Walking a designed minibinder across the surface of CheW

The most distinctive residue at this site is an aspartate. It sits on the target, the bacterial chemotaxis protein CheW, close to a glutamate and a second aspartate, so one edge of an otherwise greasy surface carries concentrated negative charge. CheW is the adaptor that links chemoreceptors to the kinase CheA.

Target, CheW: MTGLEQDTYQFETDEGKIQYATFRLEGEFFGVDVLRVQEILLGQEMTPVPLAPDYVSGLINLRGQIVTAIDLGRRLTNRPDAASSDSNNLVVNTGDGTVSLLVDEIGDVIEVDKHLMAPVPPTIKSIHIEYLKGVCKLDDELLMVLDVERILDNRQE
Starting binder, 70 residues: LEELLKELGANDEEALRVFKIFLRLTGGDGFTEDEARRMLKFLIKRHRKWRKEGREERRRRRRAFRRFFQ

A model of the two together, with the target as the first chain:
């Protein structure tokens, strides 16, 4: 189920729940706080950036604004290959401006009890866990909650 | 480098904001002063180009709209 549009992305009356915009990346299930999401863009033309790290795929022209596109697969893992040209853009707001996170597949917006948030298990080794806020154990799978601000931070620190 | 960013960024806040994202991603030690100057100028040119393209698109749409209602 993809591309679900609803006018009711707002907080519900039950303050104990959080809404996540979900996506797939490298076969894993991720979420970001829906309040951080500006919009979703399908495959976008990108302008290469000289001198940029390999986890920066390029720049997107979003209605005259410059949006930096981040290869989330390279950023979250040790993947050597660039993201597919068919990757989807999850455009998010950060403290330093708007960026696009390149993901494999956009999922639904889901609502999760915030008490389900738990620390990232130390046994997860395929992902740089410093970029996660935590995990939520759902009925069918594990939701990895991404920290969009930490995505921008230098890993070596 | 801080004086360079103030001087060039005063002309284009969007380009400066984008450049600060690159500084944050790299931890700041990935750019010499010359590299930073080149990158910021590149971003300024790109922003200017994309703003110009947006203005031309809006002008074309306005002319088409005006003809339709005359």
């Amino acid at each position: 189920m993809t591309g679900l549009e609803q006018d009711t992305y707002q907080f519900e009356t039950d303050e104990g729940k959080i809404q996540y915009a979900t996506f797939r990346l490298e076969g894993e299930f991720f979420g970001v706080d829906v309040l951080r999401v500006q919009e979703i863009l399908l495959g976008q033309e990108m302008t290469p950036v000289p001198l940029a790290p390999d986890y920066v795929s390029g720049l997107i022209n979003l209605r005259g604004q410059i949006v930096t596109a981040i290869d989330l697969g390279r950023r979250l893992t040790n993947r050597p290959d660039a993201a597919s040209s068919d990757s989807n853009n999850l455009v998010v707001n950060t403290g330093d401006g708007t960026v696009s996170l390149l993901v494999d597949e956009i999922g639904d917006v889901i609502e999760v009890d915030k008490h389900l948030m738990a620390p990232v298990p130390p046994t997860i080794k395929s992902i740089h866990i410093e970029y996660l806020k935590g995990v939520c154990k759902l009925d069918d799978e594990l939701l990895m909650v991404l920290d969009v601000e930490r995505i921008l931070d230098n890993r070596q620190e | 480098l801080e004086e360079l960013l103030k001087e060039l960024g005063a002309n284009d806040e969007e380009a400066l904001r984008v450049f600060k994202i690159f500084l944050r991603l790299t931890g700041g030690d990935g750019f010499t002063e010359d590299e930073a100057r080149r990158m910021l100028k590149f971003l300024i040119k790109r922003h200017r180009k994309w703003r110009k393209e947006g203005r031309e698109e809006r002008r074309r749409r306005r002319r088409a709209f005006r003809r339709f209602f005359q």

That aspartate is Asp96 of the target, and its acidic neighbors are Glu149 and Asp153. The binder's Arg24, on helix 2, forms salt bridges with all three. Nearby on the same helix, the binder's Val18, Ile21, Phe22 and Leu25 lie against mostly hydrophobic target residues. From helix 3, the binder's Trp50 covers the target's Thr47, Leu59, Ile60, Asn61 and Ile66. Structures and binding outcomes here are all computed, not measured, and may be mistaken.

The first mutant carries F42Y/L43I/H47Q, all on helix 3. Status of F42Y/L43I/H47Q: predicted affinity diminished versus the incumbent, which is still the starting design. Phe42 rests on the target's Val49 and Pro50. Tyr42 instead hydrogen-bonds through its side chain to the backbone of Pro48 and rests on Pro48 and Pro50, giving up Val49. Ile43 keeps only a light touch on Ile66, where Leu43 also grazes Leu59, and Gln47 stays on Ile66 as His47 does. Trading greasy contact for polar contact may be the cost, but the three replacements are not separated.

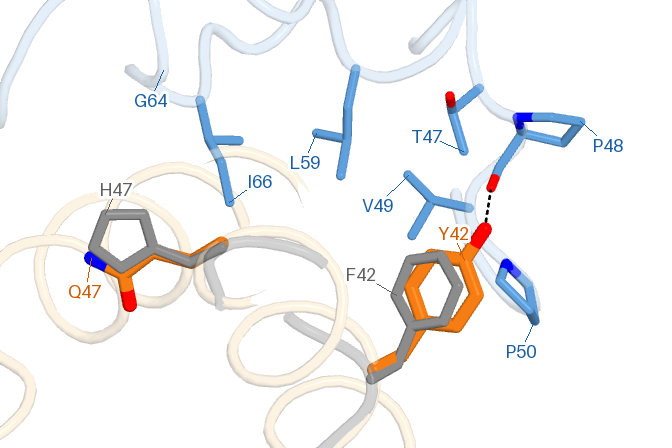
F42Y and H47Q on the binder, with the old side chains in gray, the new ones in orange and target residues including Val49, Pro50 and Ile66 in blue. These views use one predicted model apiece and draw its polar contacts as dashes; some don't hold up in repeat predictions, and the text doesn't count them.

The next mutant is G27Y, in the loop after helix 2. As far as binding CheW goes, G27Y is predicted to be strongly detrimental. Gly27 makes only slight contact with the target's Asn154. With tyrosine there, the model cannot settle on a reliable placement, so no new contacts can be read. A likely reason is size: a bulky ring replaces a residue with no side chain at all.

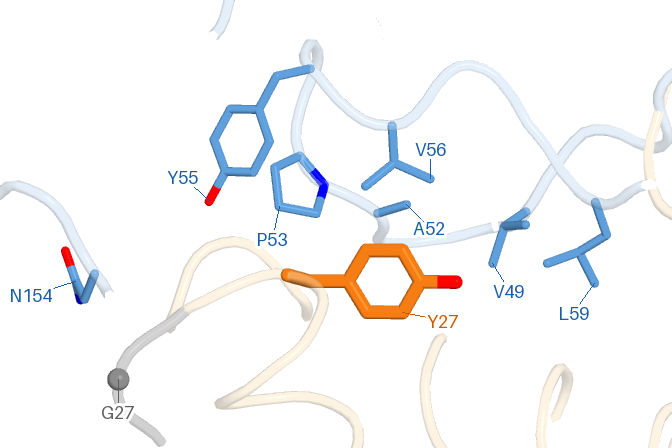
G27Y laid onto the earlier design's pose, near the target's Pro53, Tyr55 and Asn154.

Now E14N/R17H/L43Y, two replacements on helix 2 and one on helix 3. By prediction, E14N/R17H/L43Y is likely an improvement. Asn14 keeps the side-chain hydrogen bond that Glu14 makes to the backbone of the target's Ile66, and adds contact with Gln65. His17 only grazes Asp96, where Arg17 rests more firmly. Leu43 touches Leu59 and Ile66 lightly, while Tyr43 lies against Val49, Leu59 and Ile66. Elsewhere, the binder's Phe22 gives up Val49, Val56 and Leu59 and gains Pro53. Tyrosine's larger aromatic surface may help, though the gain belongs to the trio. All three replacements carry forward into the new incumbent.

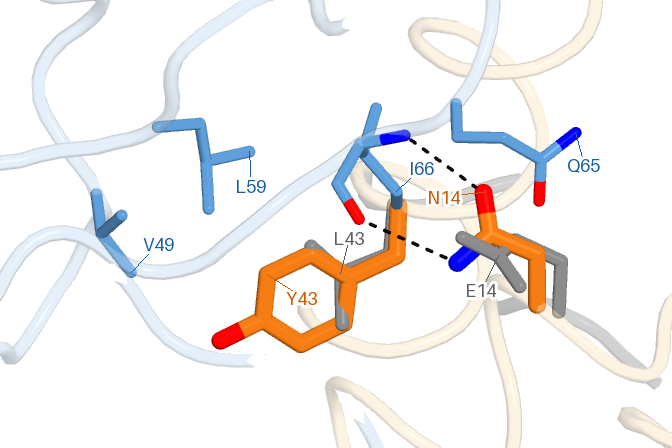
L43Y and E14N, with the target's Val49, Leu59, Gln65 and Ile66.

The next mutant has one replacement, R24T. If R24T goes ahead, the incumbent is expected to be by far the better binder of CheW. Arg24 forms salt bridges with the target's Asp96, Glu149 and Asp153, hydrogen-bonds to the backbone of Glu149 and lies along Leu152. Thr24 merely grazes Leu152 and Asn154. Phe22 picks up Val49 and Leu51, which evidently does not compensate. The simplest inference is charge: threonine has none to offer three acidic residues.

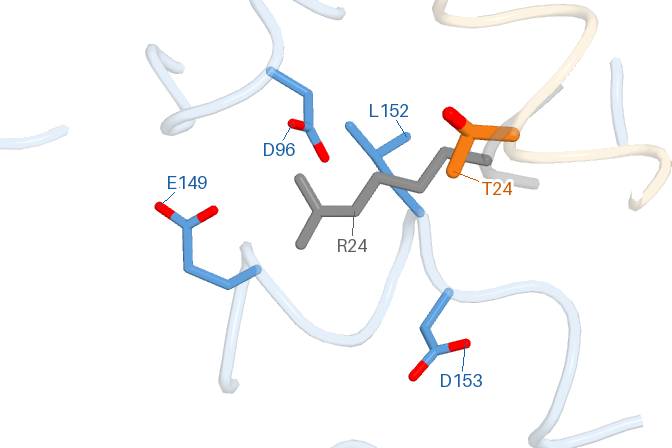
R24T, facing the target's Asp96, Glu149, Leu152 and Asp153.

I21S/E35V/R51L comes next. I21S/E35V/R51L against CheW: strongly unfavorable, by prediction. In the incumbent, Ile21 packs against the target's Asp96, Gly97 and Val99, Glu35 rests on Leu51, and Arg51 lightly touches Gly64 and Gln65. The mutant's pose is too uncertain to show what replaces these contacts. Serine is smaller and more polar than isoleucine, which probably suits Val99 poorly, but the blame cannot be assigned to one replacement.

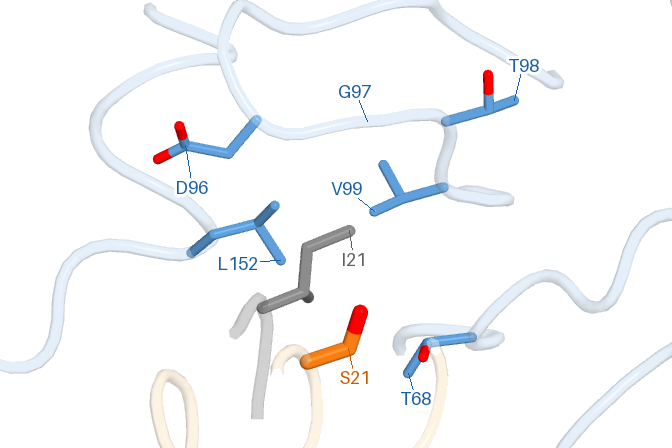
I21S, with the target's Asp96, Gly97, Val99 and Leu152.

The mutant that follows is N14S/Y43D/R46K. The complex formed by CheW and the binder bearing N14S/Y43D/R46K is likely much looser than with the incumbent. Asn14 holds the backbone of the target's Ile66 and touches Gln65, Tyr43 covers Val49, Leu59 and Ile66, and Arg46 also rests on Ile66. The model gives no dependable view of the new side chains. A charged aspartate among three hydrophobic target residues is a plausible culprit, though an unproven one in this company.

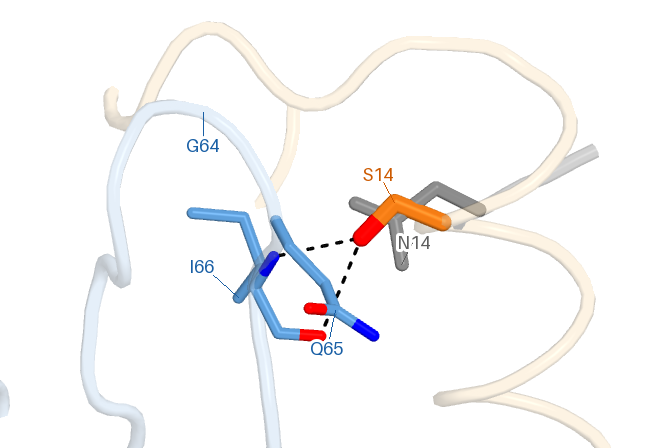
N14S, near the target's Gly64, Gln65 and Ile66.

H17N is a single replacement on helix 2. Status of H17N: predicted affinity retained from the incumbent. His17 and Asn17 both brush Asp96 and do little else. Small shifts appear nearby, with Asn14 gaining contact with the target's Ile66 and Tyr43 losing it. The inference is modest: with so little contact at stake, one uncharged polar side chain serves as well as the other. The incumbent keeps His17.

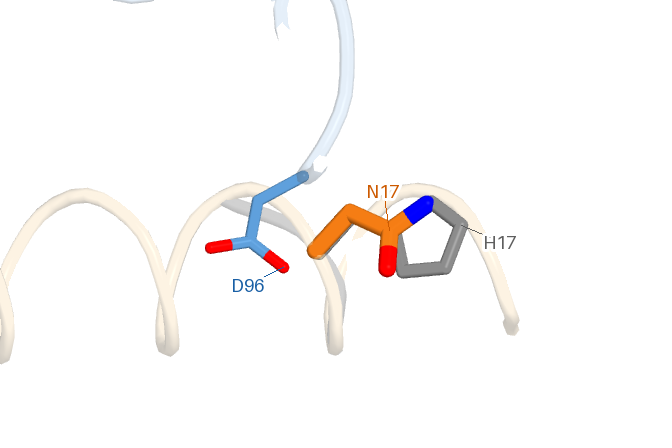
H17N, beside the target's Asp96.

H47Q, seen earlier in a group, now appears alone. As far as binding CheW goes, H47Q is predicted to be neutral. His47 hydrogen-bonds to the target's Gln65 and packs against Ile66, while Gln47 keeps only the Ile66 contact. That hydrogen bond therefore seems to contribute little, and an uncharged polar side chain over Ile66 appears to suffice. The incumbent keeps His47.

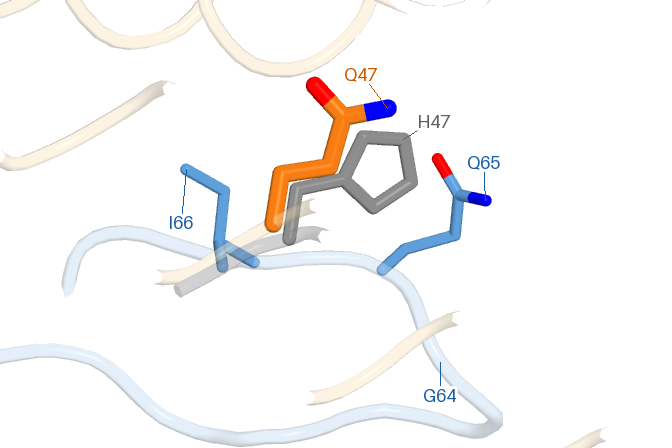
H47Q, with the target's Gly64, Gln65 and Ile66.

Next is I21D/R24K/Y43R. By prediction, I21D/R24K/Y43R is likely a major setback. It alters the contacts of Ile21 with Asp96, Gly97 and Val99, the salt bridges of Arg24, and the cover Tyr43 gives to Val49, Leu59 and Ile66. No trustworthy arrangement emerges for the mutant. Asp21 would put a negative charge close to the target's own Asp96, a likely source of repulsion. Whether lysine could stand in for Arg24 remains unanswered.

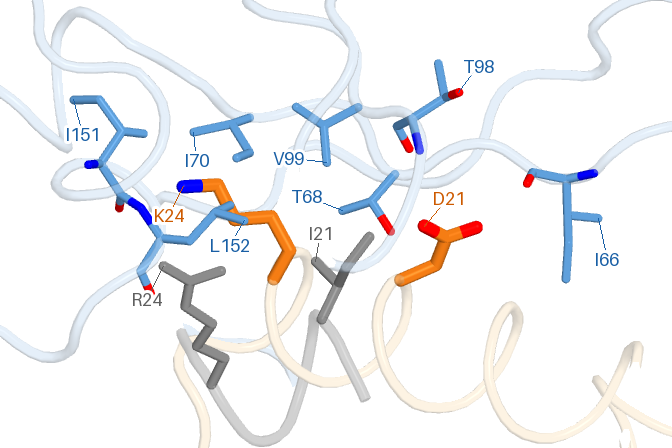
R24K and I21D laid onto the earlier design's pose, with the target's Val99, Ile151 and Leu152.

R24S/H47T/W50N spans both helices. If R24S/H47T/W50N goes ahead, the incumbent is expected to be much the better binder of CheW. Arg24 again loses its side chain's charge, His47 its hydrogen bond to Gln65, and Trp50 its broad cover over Thr47, Leu59, Ile60, Asn61, Gly64 and Ile66. The new contacts cannot be modelled with confidence. Asparagine is far smaller than tryptophan and polar, so lost hydrophobic cover probably contributes, in a share that cannot be isolated.

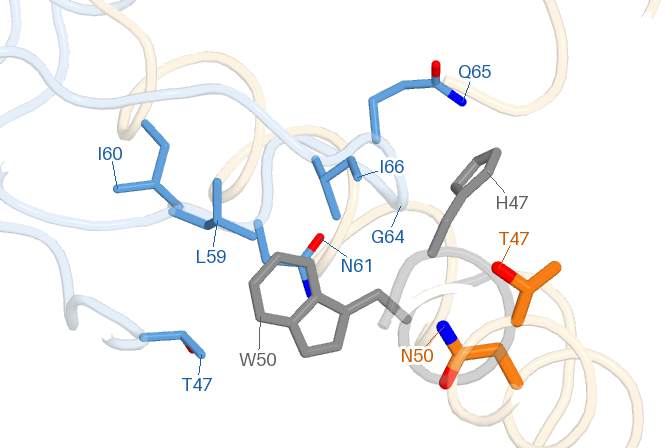
W50N and H47T laid onto the earlier design's pose, with the target's Leu59, Ile60, Gln65 and Ile66.

The mutant N14S/L25V/F42V shortens three side chains. N14S/L25V/F42V against CheW: strongly unfavorable, by prediction. Leu25 packs against the target's Tyr55, Ile70 and Leu152 while its backbone hydrogen-bonds to Tyr55 and Leu152, and Phe42 sits on Pro50. How the smaller residues would sit is unclear from the model. Reduced contact surface is a reasonable inference, but it applies to all three replacements and singles out none.

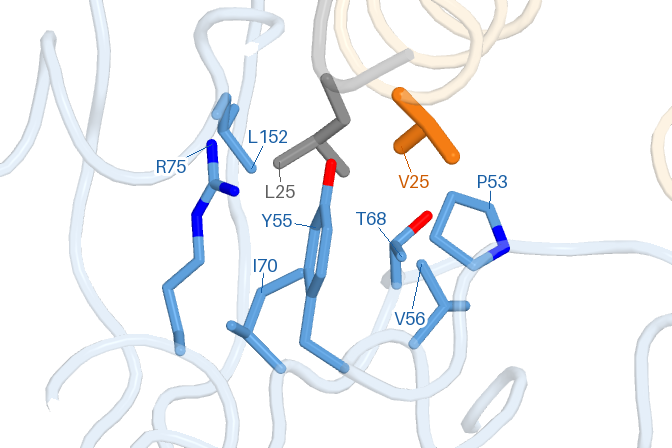
L25V, with the target's Tyr55, Ile70 and Leu152.

G54Y sits toward the far end of helix 3. The complex formed by CheW and the binder bearing G54Y is likely tighter than with the incumbent. Gly54 has no steady contact with the target, whereas Tyr54 packs against Arg63 and Gly64. As the only change, it can take the credit: a large aromatic side chain probably adds contact where there was none. G54Y carries forward, so the incumbent now holds E14N/R17H/L43Y/G54Y.

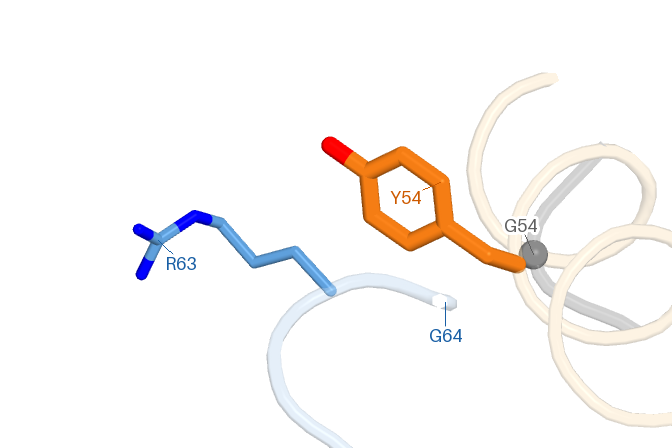
G54Y, with the target's Arg63 and Gly64.

W50H tests the tryptophan position by itself. Status of W50H: predicted affinity sharply diminished versus the incumbent. Trp50 spans the target's Thr47, Leu59, Ile60, Asn61, Gly64 and Ile66. The model offers no firm placement for the histidine version. Histidine is aromatic too, but smaller and more polar, so it probably cannot supply the same hydrophobic cover.

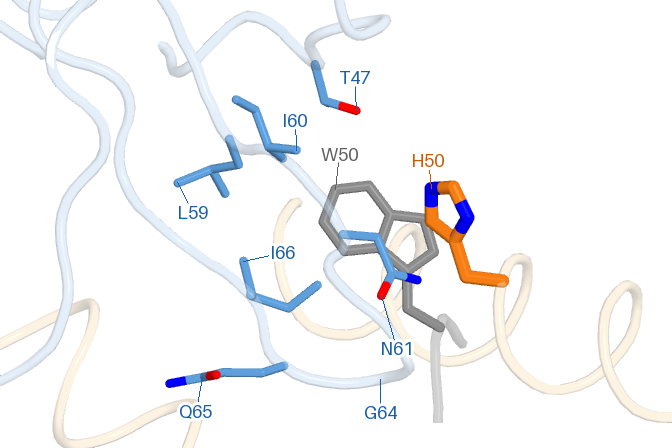
W50H, with the target's Thr47, Leu59, Ile60 and Ile66.

L25I/M39L/R66P comes next. As far as binding CheW goes, L25I/M39L/R66P is predicted to be neutral. Ile25 keeps Leu25's packing on Tyr55, Ile70 and Leu152, along with both backbone hydrogen bonds, and adds contact with the target's Arg75. Leu39 lightly touches Val49 and Pro50, where Met39 rests on Leu51. Position 66 has no steady contact before or after. Exchanging hydrophobic side chains of similar size probably changes little, although small opposing effects could be hidden. The incumbent stays unchanged.

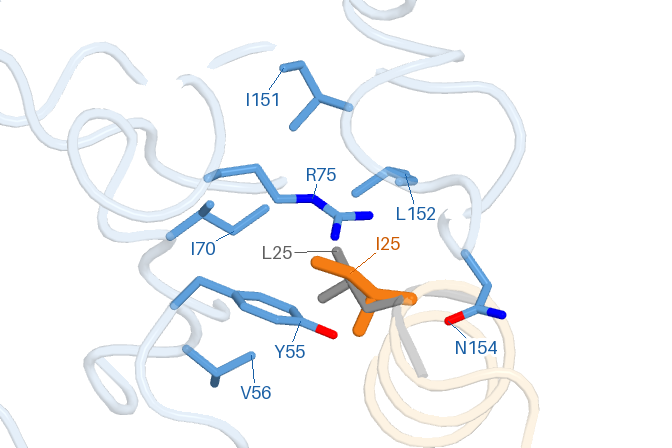
L25I, with the target's Tyr55, Ile70, Arg75 and Leu152.

Now I21T/R24V/Y43R. By prediction, I21T/R24V/Y43R is likely a major setback. In the incumbent, Ile21 reaches Leu152 as well as Asp96, Gly97 and Val99, Arg24 holds its three acidic partners, and Tyr43 covers Val49, Leu59 and Ile66. The mutant's interface cannot be resolved. Valine cannot answer the charge of Asp96, Glu149 and Asp153, which likely matters here, but the other two replacements may share the damage.

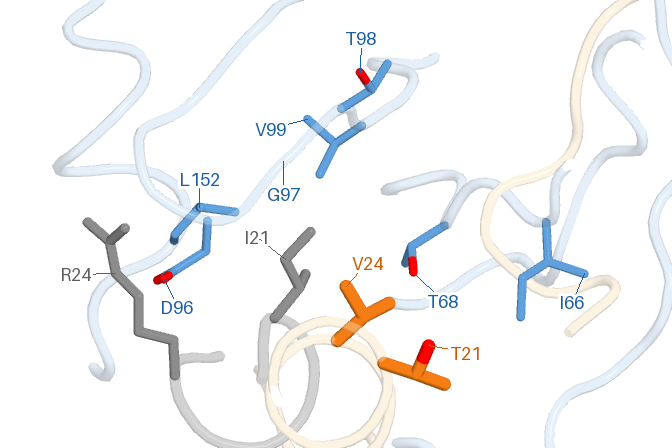
R24V and I21T laid onto the earlier design's pose, with the target's Asp96, Val99 and Leu152.

H47K returns to the position facing Gln65. If H47K goes ahead, the incumbent is expected to be the better binder of CheW. Lys47 still packs against Ile66 but loses the hydrogen bond to Gln65. Phe22 also loses Pro53, and Tyr43 loses Ile66, which Asn14 gains. The missing hydrogen bond is a weak explanation, since Gln47 lacks it too without a predicted penalty. Lysine's positive charge over hydrophobic Ile66 is the likelier problem.

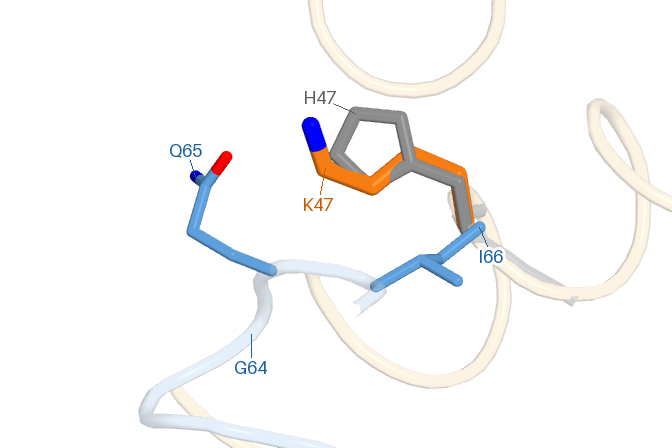
H47K, with the target's Gly64, Gln65 and Ile66.

F22H changes an aromatic residue on helix 2. F22H against CheW: no effect, by prediction. Phe22 lies on the target's Ala52 and Pro53. His22 keeps Ala52, loses Pro53 and gains a side-chain hydrogen bond to the backbone of Leu51. Ile21 also loses Gly97, and Leu25 loses Ile70. The new polar contact may offset the lost packing. The incumbent keeps Phe22.

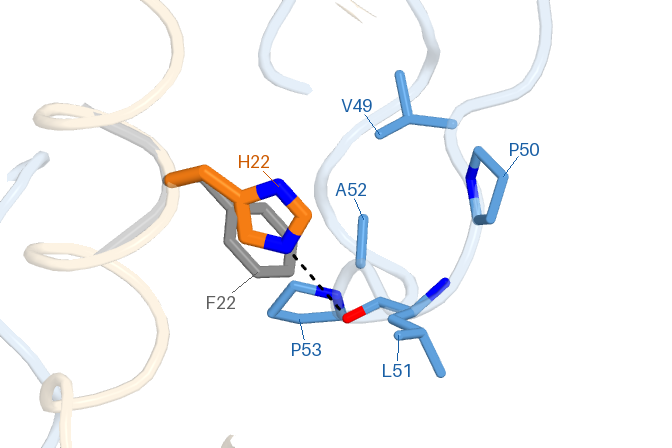
F22H, with the target's Leu51, Ala52 and Pro53.

V18F/K20R/R38W enlarges side chains on both helices. The complex formed by CheW and the binder bearing V18F/K20R/R38W is likely looser than with the incumbent. Phe18 adds Gln65 to Val18's contact with Ile66, and Trp38 packs against Pro50, where Arg38 only grazes Leu51. Position 20 has no steady contact either way. Meanwhile Asn14 loses both Gln65 and its hydrogen bond to Ile66's backbone, and Phe42 loses Val49. The larger Phe18 may disturb Asn14, but the grouping leaves that open.

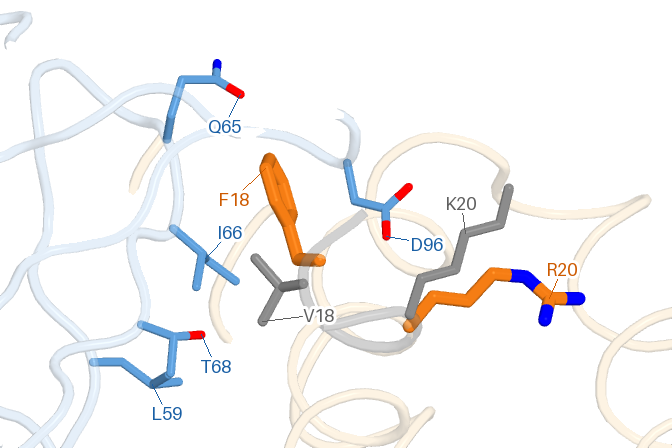
V18F and K20R, with the target's Gln65, Ile66 and Asp96.

The overall best is therefore the incumbent carrying E14N/R17H/L43Y/G54Y, which is predicted to bind better than the starting design.

Final binder: LEELLKELGANDENALHVFKIFLRLTGGDGFTEDEARRMLKFYIKRHRKWRKEYREERRRRRRAFRRFFQ

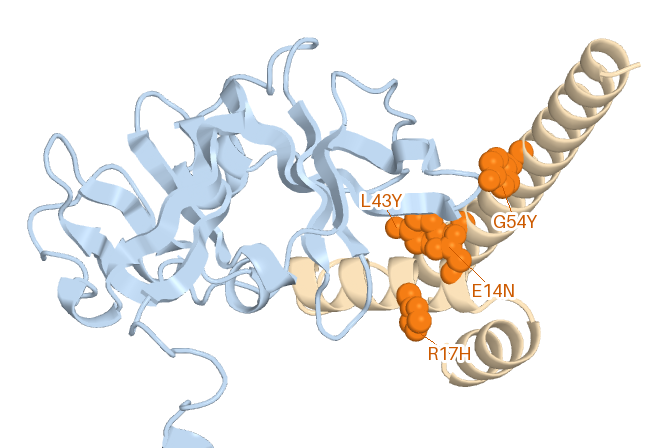
The whole final complex, with CheW in pale blue, the binder in pale orange and the side chains that differ from the start as orange spheres.

What this target wants from a binder, so far as the predictions go, is a positive charge at one edge and broad hydrophobic cover beside it. The predictions favor arginine at position 24, facing Asp96, Glu149 and Asp153. Threonine fails there alone, and serine, valine and lysine appear only in failing groups, so lysine's own effect is unknown. They also favor tryptophan at 50, over Leu59, Ile60 and Ile66, since histidine alone is costly. Tyrosine at 54 gains contact with Arg63 and Gly64, and its benefit is isolated.

Other lessons are softer. Tyrosine at 43 and asparagine at 14 arrive in a successful group, while charged residues at 43 appear only in failing ones. Position 21 seems to call for a hydrophobic side chain, as serine, aspartate and threonine all occur in failing groups. Position 25 appears to accept leucine or isoleucine. Position 47 tolerates histidine or glutamine but not lysine, position 22 accepts phenylalanine or histidine, and position 17 accepts histidine or asparagine. What the predictions advise against is a bulky side chain at Gly27, the loss of Arg24's charge, and a smaller, more polar residue in place of Trp50.